Nanobody design against a bacterial acylphosphatase

Target, a bacterial acylphosphatase: MSTDGKTIRVVIRGRVQGVSYRAWTKKQADRHGVAGWVRNLPDRTVEALFSGPAEAVDALLAACRRGPFAARVDGIEVSEEAEPAPGAGFNIRA

Starting nanobody: QVQLQESGGGLVQAGGSLRLSCAASGSGRRIDNMGWYRQAPGKQRELLASITRNRRTYYADSVKDRFTISRDNAKNTVYLQINSLKPEDTAVYYCNSDAADLSGDEDEYWGQGTQVTVSS

Folding the sequences together gives this model.
Amino acid sequence: MSTDGKTIRVVIRGRVQGVSYRAWTKKQADRHGVAGWVRNLPDRTVEALFSGPAEAVDALLAACRRGPFAARVDGIEVSEEAEPAPGAGFNIRA
Amino acid sequence: QVQLQESGGGLVQAGGSLRLSCAASGSGRRIDNMGWYRQAPGKQRELLASITRNRRTYYADSVKDRFTISRDNAKNTVYLQINSLKPEDTAVYYCNSDAADLSGDEDEYWGQGTQVTVSS
């Protein structure tokens, strides 16, 4: 099933690993109904893919600029993806 | 909680090599990313190399042609092979790790450090 929407890939910089950023992101994605995934990269950044209705994806991205309590988000690189949504649900990935 | 124990530091002549090890122990958490930092006196701590559980790696540009990170997931141990050592590599080397529970709640852990001294 496909719907009109938006798929973005993000790379999040700052104090964003070791602060439960991935778990927080999954809770936010589930709340907004956004599919995709989030993972820690070895360069200490967090990478994610957000796929869903454009307004939900934009709301999730805005929330990620704040992050969970212990995080400090210094910047987010955003790329649009042409690929279809990865399916239902949002998962923490290795 | 998680405890990190570094070993393998010491005094070595320029051009030499050392292999640093860091074993993680503790209960209740899964060890995720592991990495190595160093700090020379009066300098900021710098990230040298990091490795994920599925062995994806990162190296700082300053060391990427001389240092190699690896890990043994069964032992929760990360290694740093440091070759072609120079006097400017003299520093305390720190192991770092993230550890998470099943919900993804995580904390960052640091070892106490191991001294590497490179003589000319």

The site spans the target's loop from Gln17 to Ser20, the adjoining helix bearing Arg22 and Ala23, a strand and turn from Arg39 to Arg44, and Ile92 and Ala94 at the chain's end. At the start, the nanobody's CDR1 and CDR3 reach target arginines with acidic side chains, while CDR2 rests against target Pro42. Numbering runs sequentially along each chain, following no antibody scheme. All structures and effects on binding here are computed by a model, and none is measured.

Round 1. Isoleucine in place of Ser50 and methionine in place of Arg56, both in CDR2, are predicted to be very harmful. In the starting design, Ser50 hydrogen-bonds to the backbone of target Pro42, and both binder residues lie against that proline. Isoleucine has no hydroxyl for this bond, which may outweigh any relief from removing a positive charge near target Arg39. The model cannot place the variant reliably, so the starting design remains the running best.

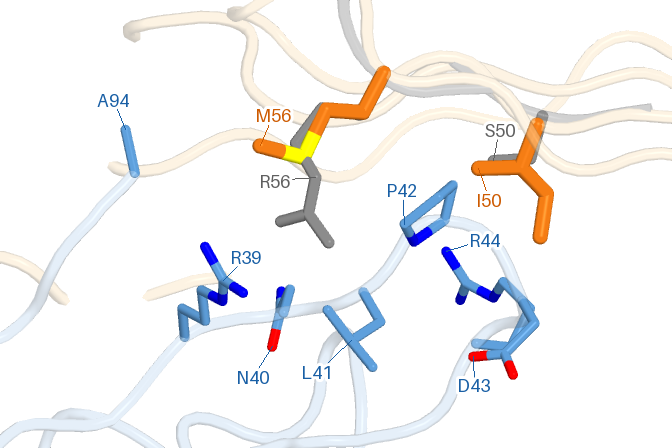
Methionine in place of Arg56 and isoleucine in place of Ser50, overlaid on the earlier pose near target Arg39 to Arg44, with old side chains gray, new ones orange and target residues blue. These views use one predicted model apiece and draw its polar contacts as dashes; the description keeps to bonds found in a majority of the models.

Round 2. Lysine in place of Arg56, with tyrosine in place of Asp107 in CDR3, is predicted to be harmful. Lysine keeps the positive charge that sits near target Arg39, while tyrosine puts a large ring where aspartate only grazes target Gly18. With the variant's pose uncertain, contacts cannot explain the loss, and both changes are dropped.

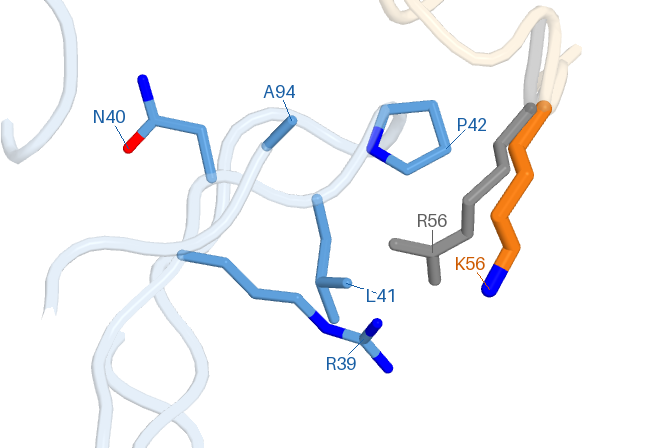
Lysine in place of Arg56, beside target Arg39, Leu41 and Pro42.

Round 3. The model predicts great harm from tryptophan in place of Ser50 and leucine in place of Glu106. In CDR3, Glu106 hydrogen-bonds to the backbone of target Gly18 and Ser20 and forms a salt bridge with target Arg22. Leucine's side chain can do neither, and tryptophan is probably bulky for the space beside target Pro42. No dependable pose emerges, and the running best stands.

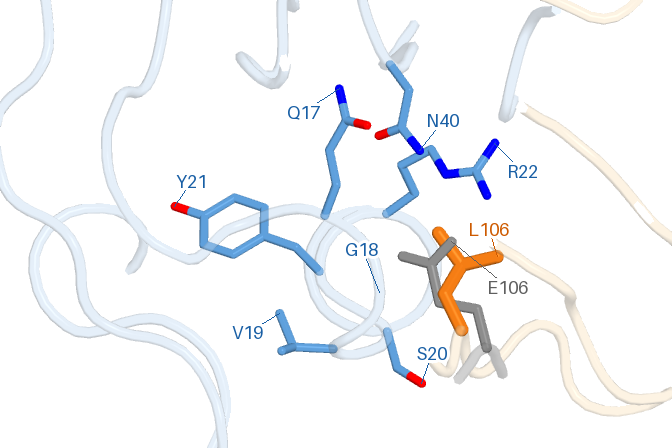
Leucine in place of Glu106, overlaid on the earlier pose by target Gln17 to Arg22.

Round 4. Isoleucine in place of Arg30 in CDR1, together with aspartate in place of Glu106, is predicted to be helpful. Position 30 has no lasting target contact with either residue. Asp106 keeps the salt bridge to target Arg22 and now bonds to the backbone of Val19 and Ser20, while binder Asp105 gains a hydrogen bond to target Ser20. A shorter acid may fit more snugly against the loop's backbone NH groups, though its effect is not isolated. This variant becomes the running best.

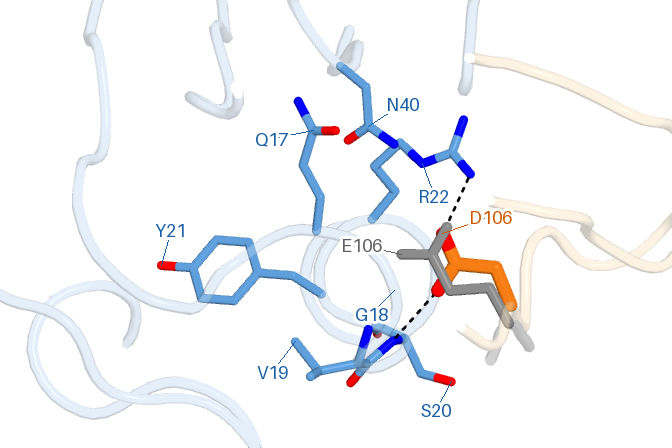
Aspartate in place of Glu106, with target Gly18, Val19, Ser20 and Arg22.

Round 5. With leucine in place of Asn33 in CDR1 and methionine in place of Ser103 in CDR3, the predicted effect is harmful. Asn33 hydrogen-bonds to target Gln17, whereas leucine leans on target Pro42 and Arg44. Met103 only brushes target Ala23, much as serine does. The new nonpolar contact may be a poor trade for the polar one, and neither change is kept.

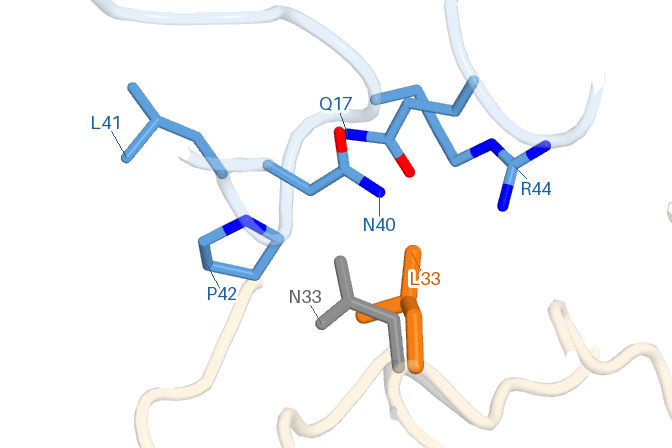
Leucine in place of Asn33, among target Gln17, Pro42 and Arg44.

Round 6. Alanine in place of Gly104 and glutamate in place of Asp106 are predicted to be harmful. Ala104 stays at the fringe, near target Ala23. Glu106 still pairs with target Arg22, but its backbone partners shift from Val19 and Ser20 to Arg22 and Ala23. Binder Asp98 swaps target Arg44 for Arg22 and Asn40, and binder Asn33 loses its bond to target Gln17. The rearrangement suggests that the longer acid, the added methyl or both unseat CDR3. The running best is unchanged.

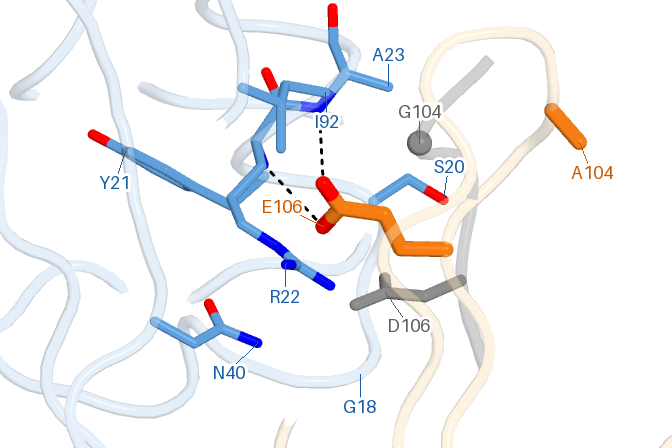
Glutamate in place of Asp106 and alanine in place of Gly104, near target Ser20, Arg22 and Ala23.

Round 7. Serine in place of Asp32 in CDR1 and asparagine in place of Tyr58 in CDR2 prove very harmful in the prediction. Serine lacks the charge for the salt bridge to target Arg22, and asparagine lacks the ring that covers target Pro42 and Asp43. Either loss could explain why the model finds no settled pose. The pair is discarded.

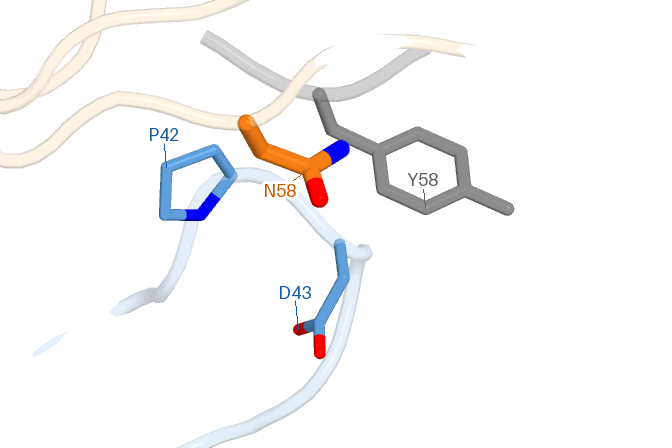
Asparagine in place of Tyr58, next to target Pro42 and Asp43.

Round 8. Proline in place of Asn33, combined with lysine in place of Arg56, is predicted to be strongly harmful. Proline cannot supply the hydrogen bond to target Gln17, and neighbouring binder Asp32 loses its salt bridge with target Arg22, perhaps because proline constrains the CDR1 backbone. Lys56 remains close to the like charge of target Arg39 but gives up the packing on Pro42. Both changes are set aside.

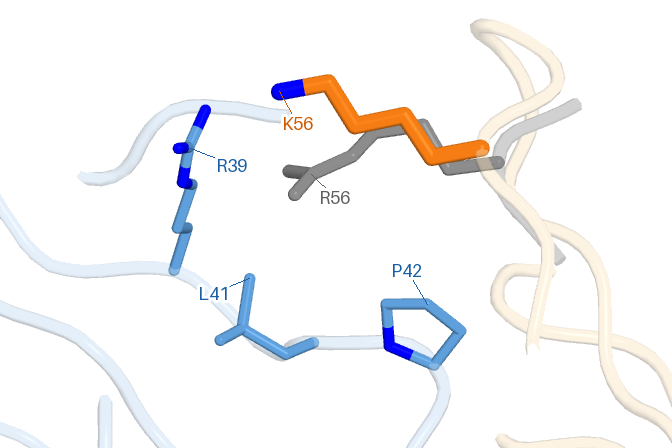
Lysine in place of Arg56, with target Arg39, Leu41 and Pro42.

Round 9. The prediction for glycine in place of Asp98 and glutamine in place of Asp105, both in CDR3, is helpful. Gly98 gives up aspartate's salt bridge with target Arg44 and its packing on Gln17 and Gly18. Gln105 preserves the hydrogen bond to target Ser20, and binder Asp32 gains one to target Asn40. The lost salt bridge is evidently dispensable here; possibly an acid-rich CDR3 settles better with less internal repulsion. Both changes enter the running best.

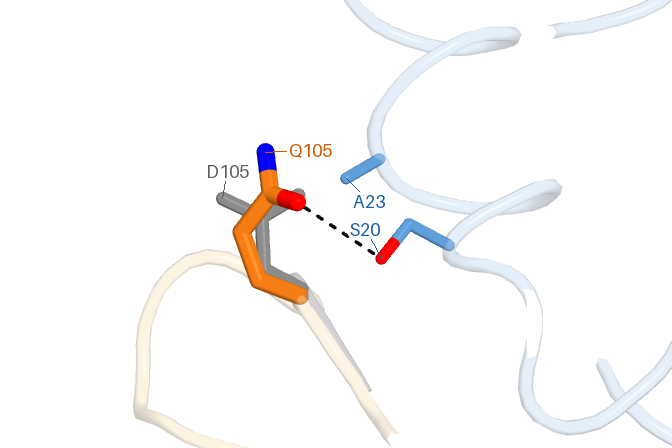
Glutamine in place of Asp105, by target Ser20 and Ala23.

Round 10. Serine in place of Arg53 in CDR2 and glutamine in place of Asn96 in CDR3 are predicted to be helpful. Arg53 has no stable target contact, and serine only skims target Ala94. Gln96, like asparagine, lies at the edge of target Arg44. These contacts do not explain the gain, although shedding a positive charge might suit an arginine-rich site. The pair is carried forward.

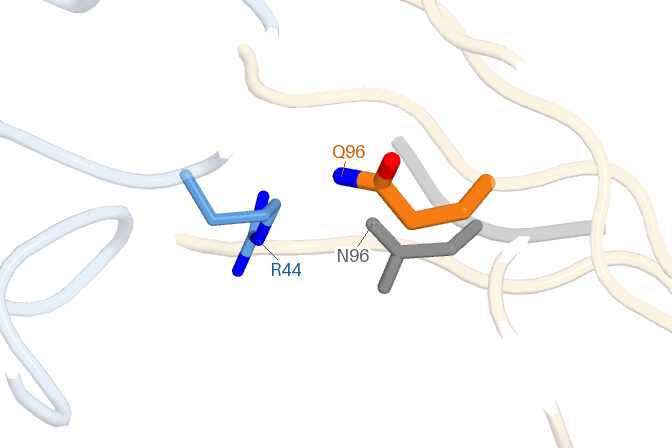
Glutamine in place of Asn96, near target Arg44.

Round 11. Glutamine in place of Asp32, with tyrosine in place of Asp107, comes out as harmful in the model. Gln32 reduces the salt bridge with target Arg22 to a hydrogen bond and no longer bonds to Asn40. Tyr107 makes no sustained contact, and binder Asp106 loses its bond to the backbone of target Val19. As in round 7, the result fits a need for negative charge at position 32, without isolating it. The running best stays.

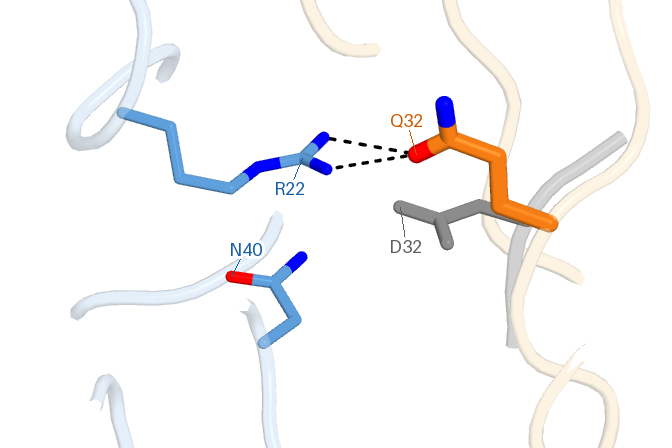
Glutamine in place of Asp32, with target Arg22 and Asn40.

Round 12. Valine in place of Thr57 in CDR2 and glutamate in place of Gln96 are predicted to be harmful. Position 57 has only marginal contact with target Pro42 either way. Glu96 gains a salt bridge with target Arg44, so the contacts alone would suggest the opposite result. Binder Glu108 already pairs with that arginine, and another acid may add little while being costly to strip of water. Neither change is retained.

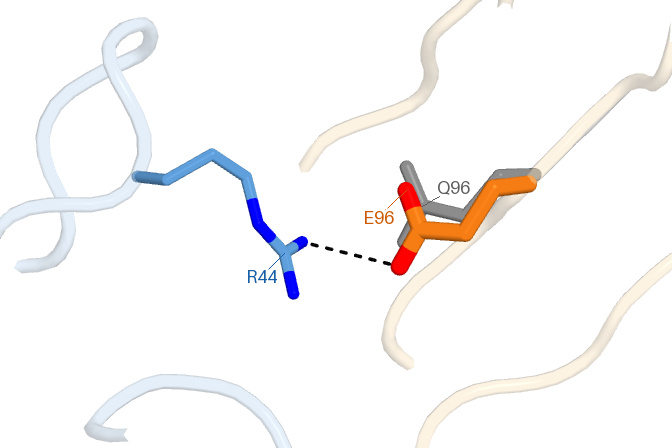
Glutamate in place of Gln96, beside target Arg44.

Round 13. A large harmful effect is predicted for valine in place of Asn54 in CDR2 and tryptophan in place of Gln96. Light touches become packing contacts, Val54 with target Ala94 and Trp96 with target Arg44, and binder Asn33 regains its bond to target Gln17. However, binder Asp32, Gln105 and Asp106 lose hydrogen bonds to target Asn40, Ser20 and Val19, respectively. The new side chains seem to pull the polar network out of register, and the running best holds.

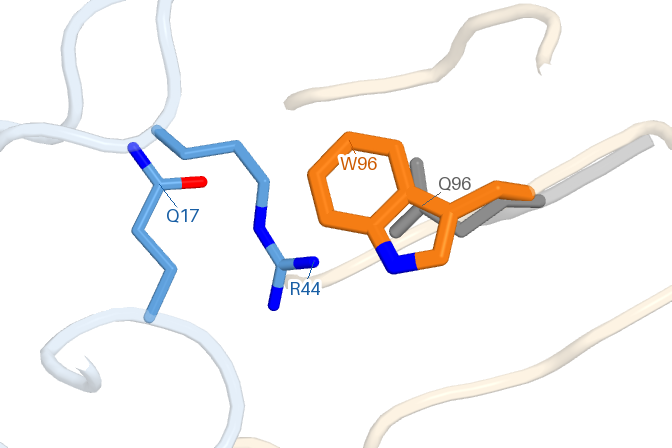
Tryptophan in place of Gln96, with target Gln17 and Arg44.

Round 14. Glycine in place of Ser103 and lysine in place of Gly104 are predicted to be very harmful. The original residues lie lightly against target Ala23, with Gly104 also near target Ile92. The variant's placement is unreliable, but lysine could restrict a bend that glycine allows, or bring positive charge toward target Arg22. Both changes are dropped.

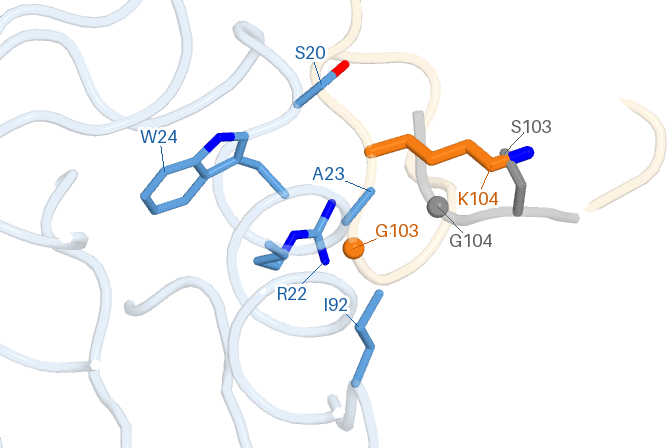
Glycine in place of Ser103 and lysine in place of Gly104, overlaid on the earlier pose near target Arg22, Ala23 and Ile92.

Round 15. For leucine in place of Asn33 and isoleucine in place of Asn54, the predicted effect is harmful. In the running best, Asn33 only brushes target Gln17 and Asn40 to Pro42, and Asn54 is just within reach of target Ala94. The replacements press on Pro42 and Ala94, but binder Asp32 loses its bond to target Asn40. Extra packing again appears to cost a polar contact, and the variant is left behind.

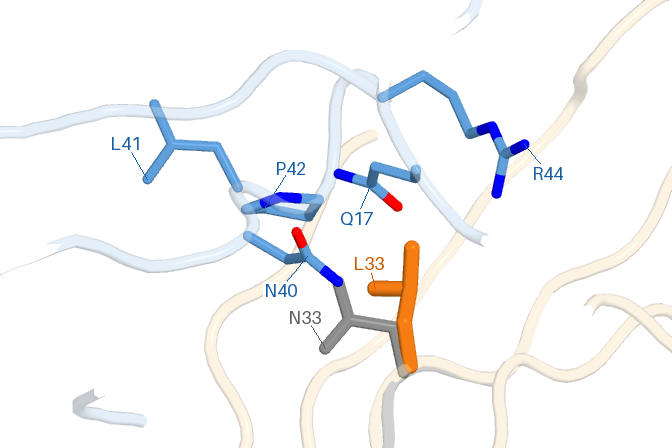
Leucine in place of Asn33, near target Asn40, Leu41 and Pro42.

Round 16. Tryptophan in place of Asn33 and histidine in place of Asp107 are predicted to be strongly harmful. The indole may crowd the space between target Gln17 and Pro42, while histidine removes a negative charge near target Gly18. Without a trustworthy pose, these remain guesses. The running best is kept.

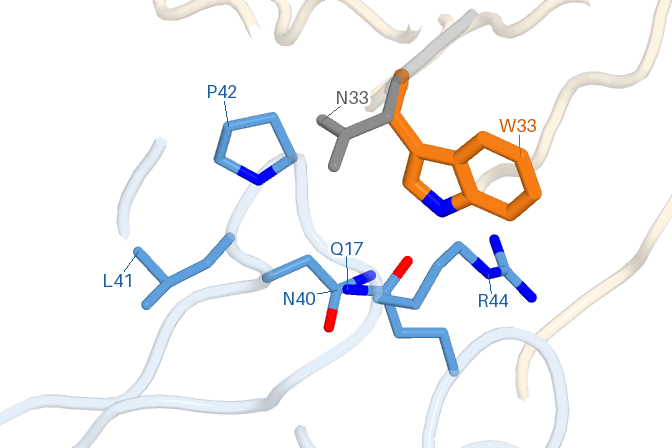
Tryptophan in place of Asn33, overlaid on the earlier pose among target Gln17, Asn40, Pro42 and Arg44.

Round 17. The model predicts that threonine in place of Asn33, with isoleucine in place of Thr57, is harmful. Thr33 retains only a faint contact with target Asn40, Ile57 stays marginal to target Pro42, and binder Arg56 gains a hydrogen bond to the Asn40 backbone. The contacts give no clear cause, and neither change is adopted.

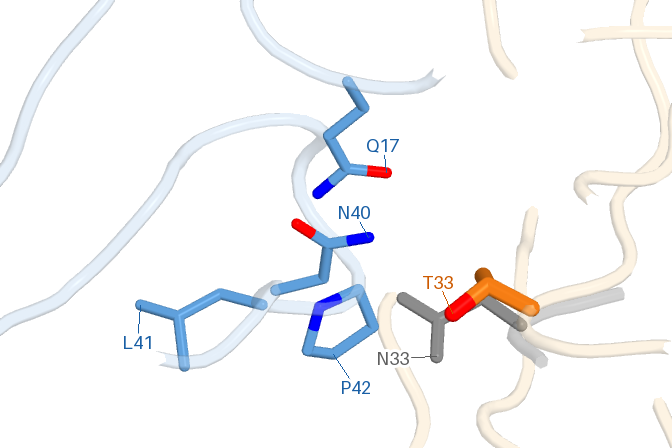
Threonine in place of Asn33, with target Gln17, Asn40 and Pro42.

The best design overall comes from round 10 and carries Ile30, Ser53, Gln96, Gly98, Gln105 and Asp106. It is predicted to be far better than the start, with a confidently modelled interface.

Final nanobody: QVQLQESGGGLVQAGGSLRLSCAASGSGRIIDNMGWYRQAPGKQRELLASITSNRRTYYADSVKDRFTISRDNAKNTVYLQINSLKPEDTAVYYCQSGAADLSGQDDEYWGQGTQVTVSS

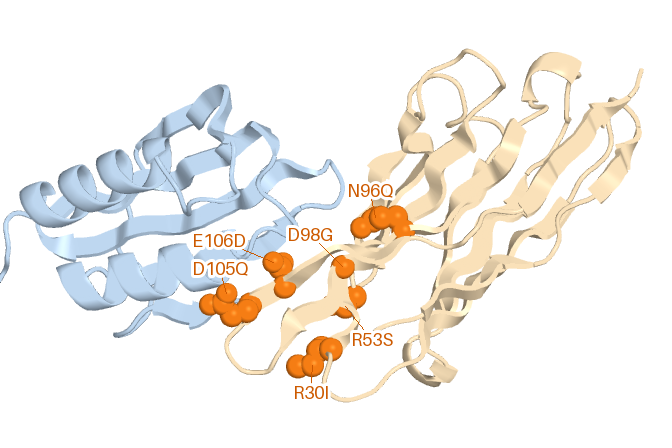
The final complex, with the target pale blue, the binder pale orange and side chains that differ from the start as orange spheres.

Because every round pairs changes, preferences at single positions are inferences. The predictions favor short acids at binder positions 32 and 106, both pairing with target Arg22, with Asp32 also bonding to Asn40 and Asp106 to the backbone of Val19 and Ser20. A neutral polar side chain at binder position 105 suffices to bond to target Ser20. Target Arg44 is met by binder Glu108 and framework Leu47, with neutral Gln96 nearby and no need for an acid at 98. Around target Pro42, the favored binder residues are a small hydroxyl at 50, Thr52 and an aromatic ring at 58, while Arg56 lies against target Arg39 despite their shared charge.

The predictions also favor leaving binder Asn33, Thr57, Ser103, Gly104 and Asp107 alone, since every variant replacing one of them fares worse. They argue against removing the charges that face target Arg22, and against hydrophobic side chains at binder positions 33, 50, 54 or 96, where added packing tends to come with lost hydrogen bonds or no stable pose results.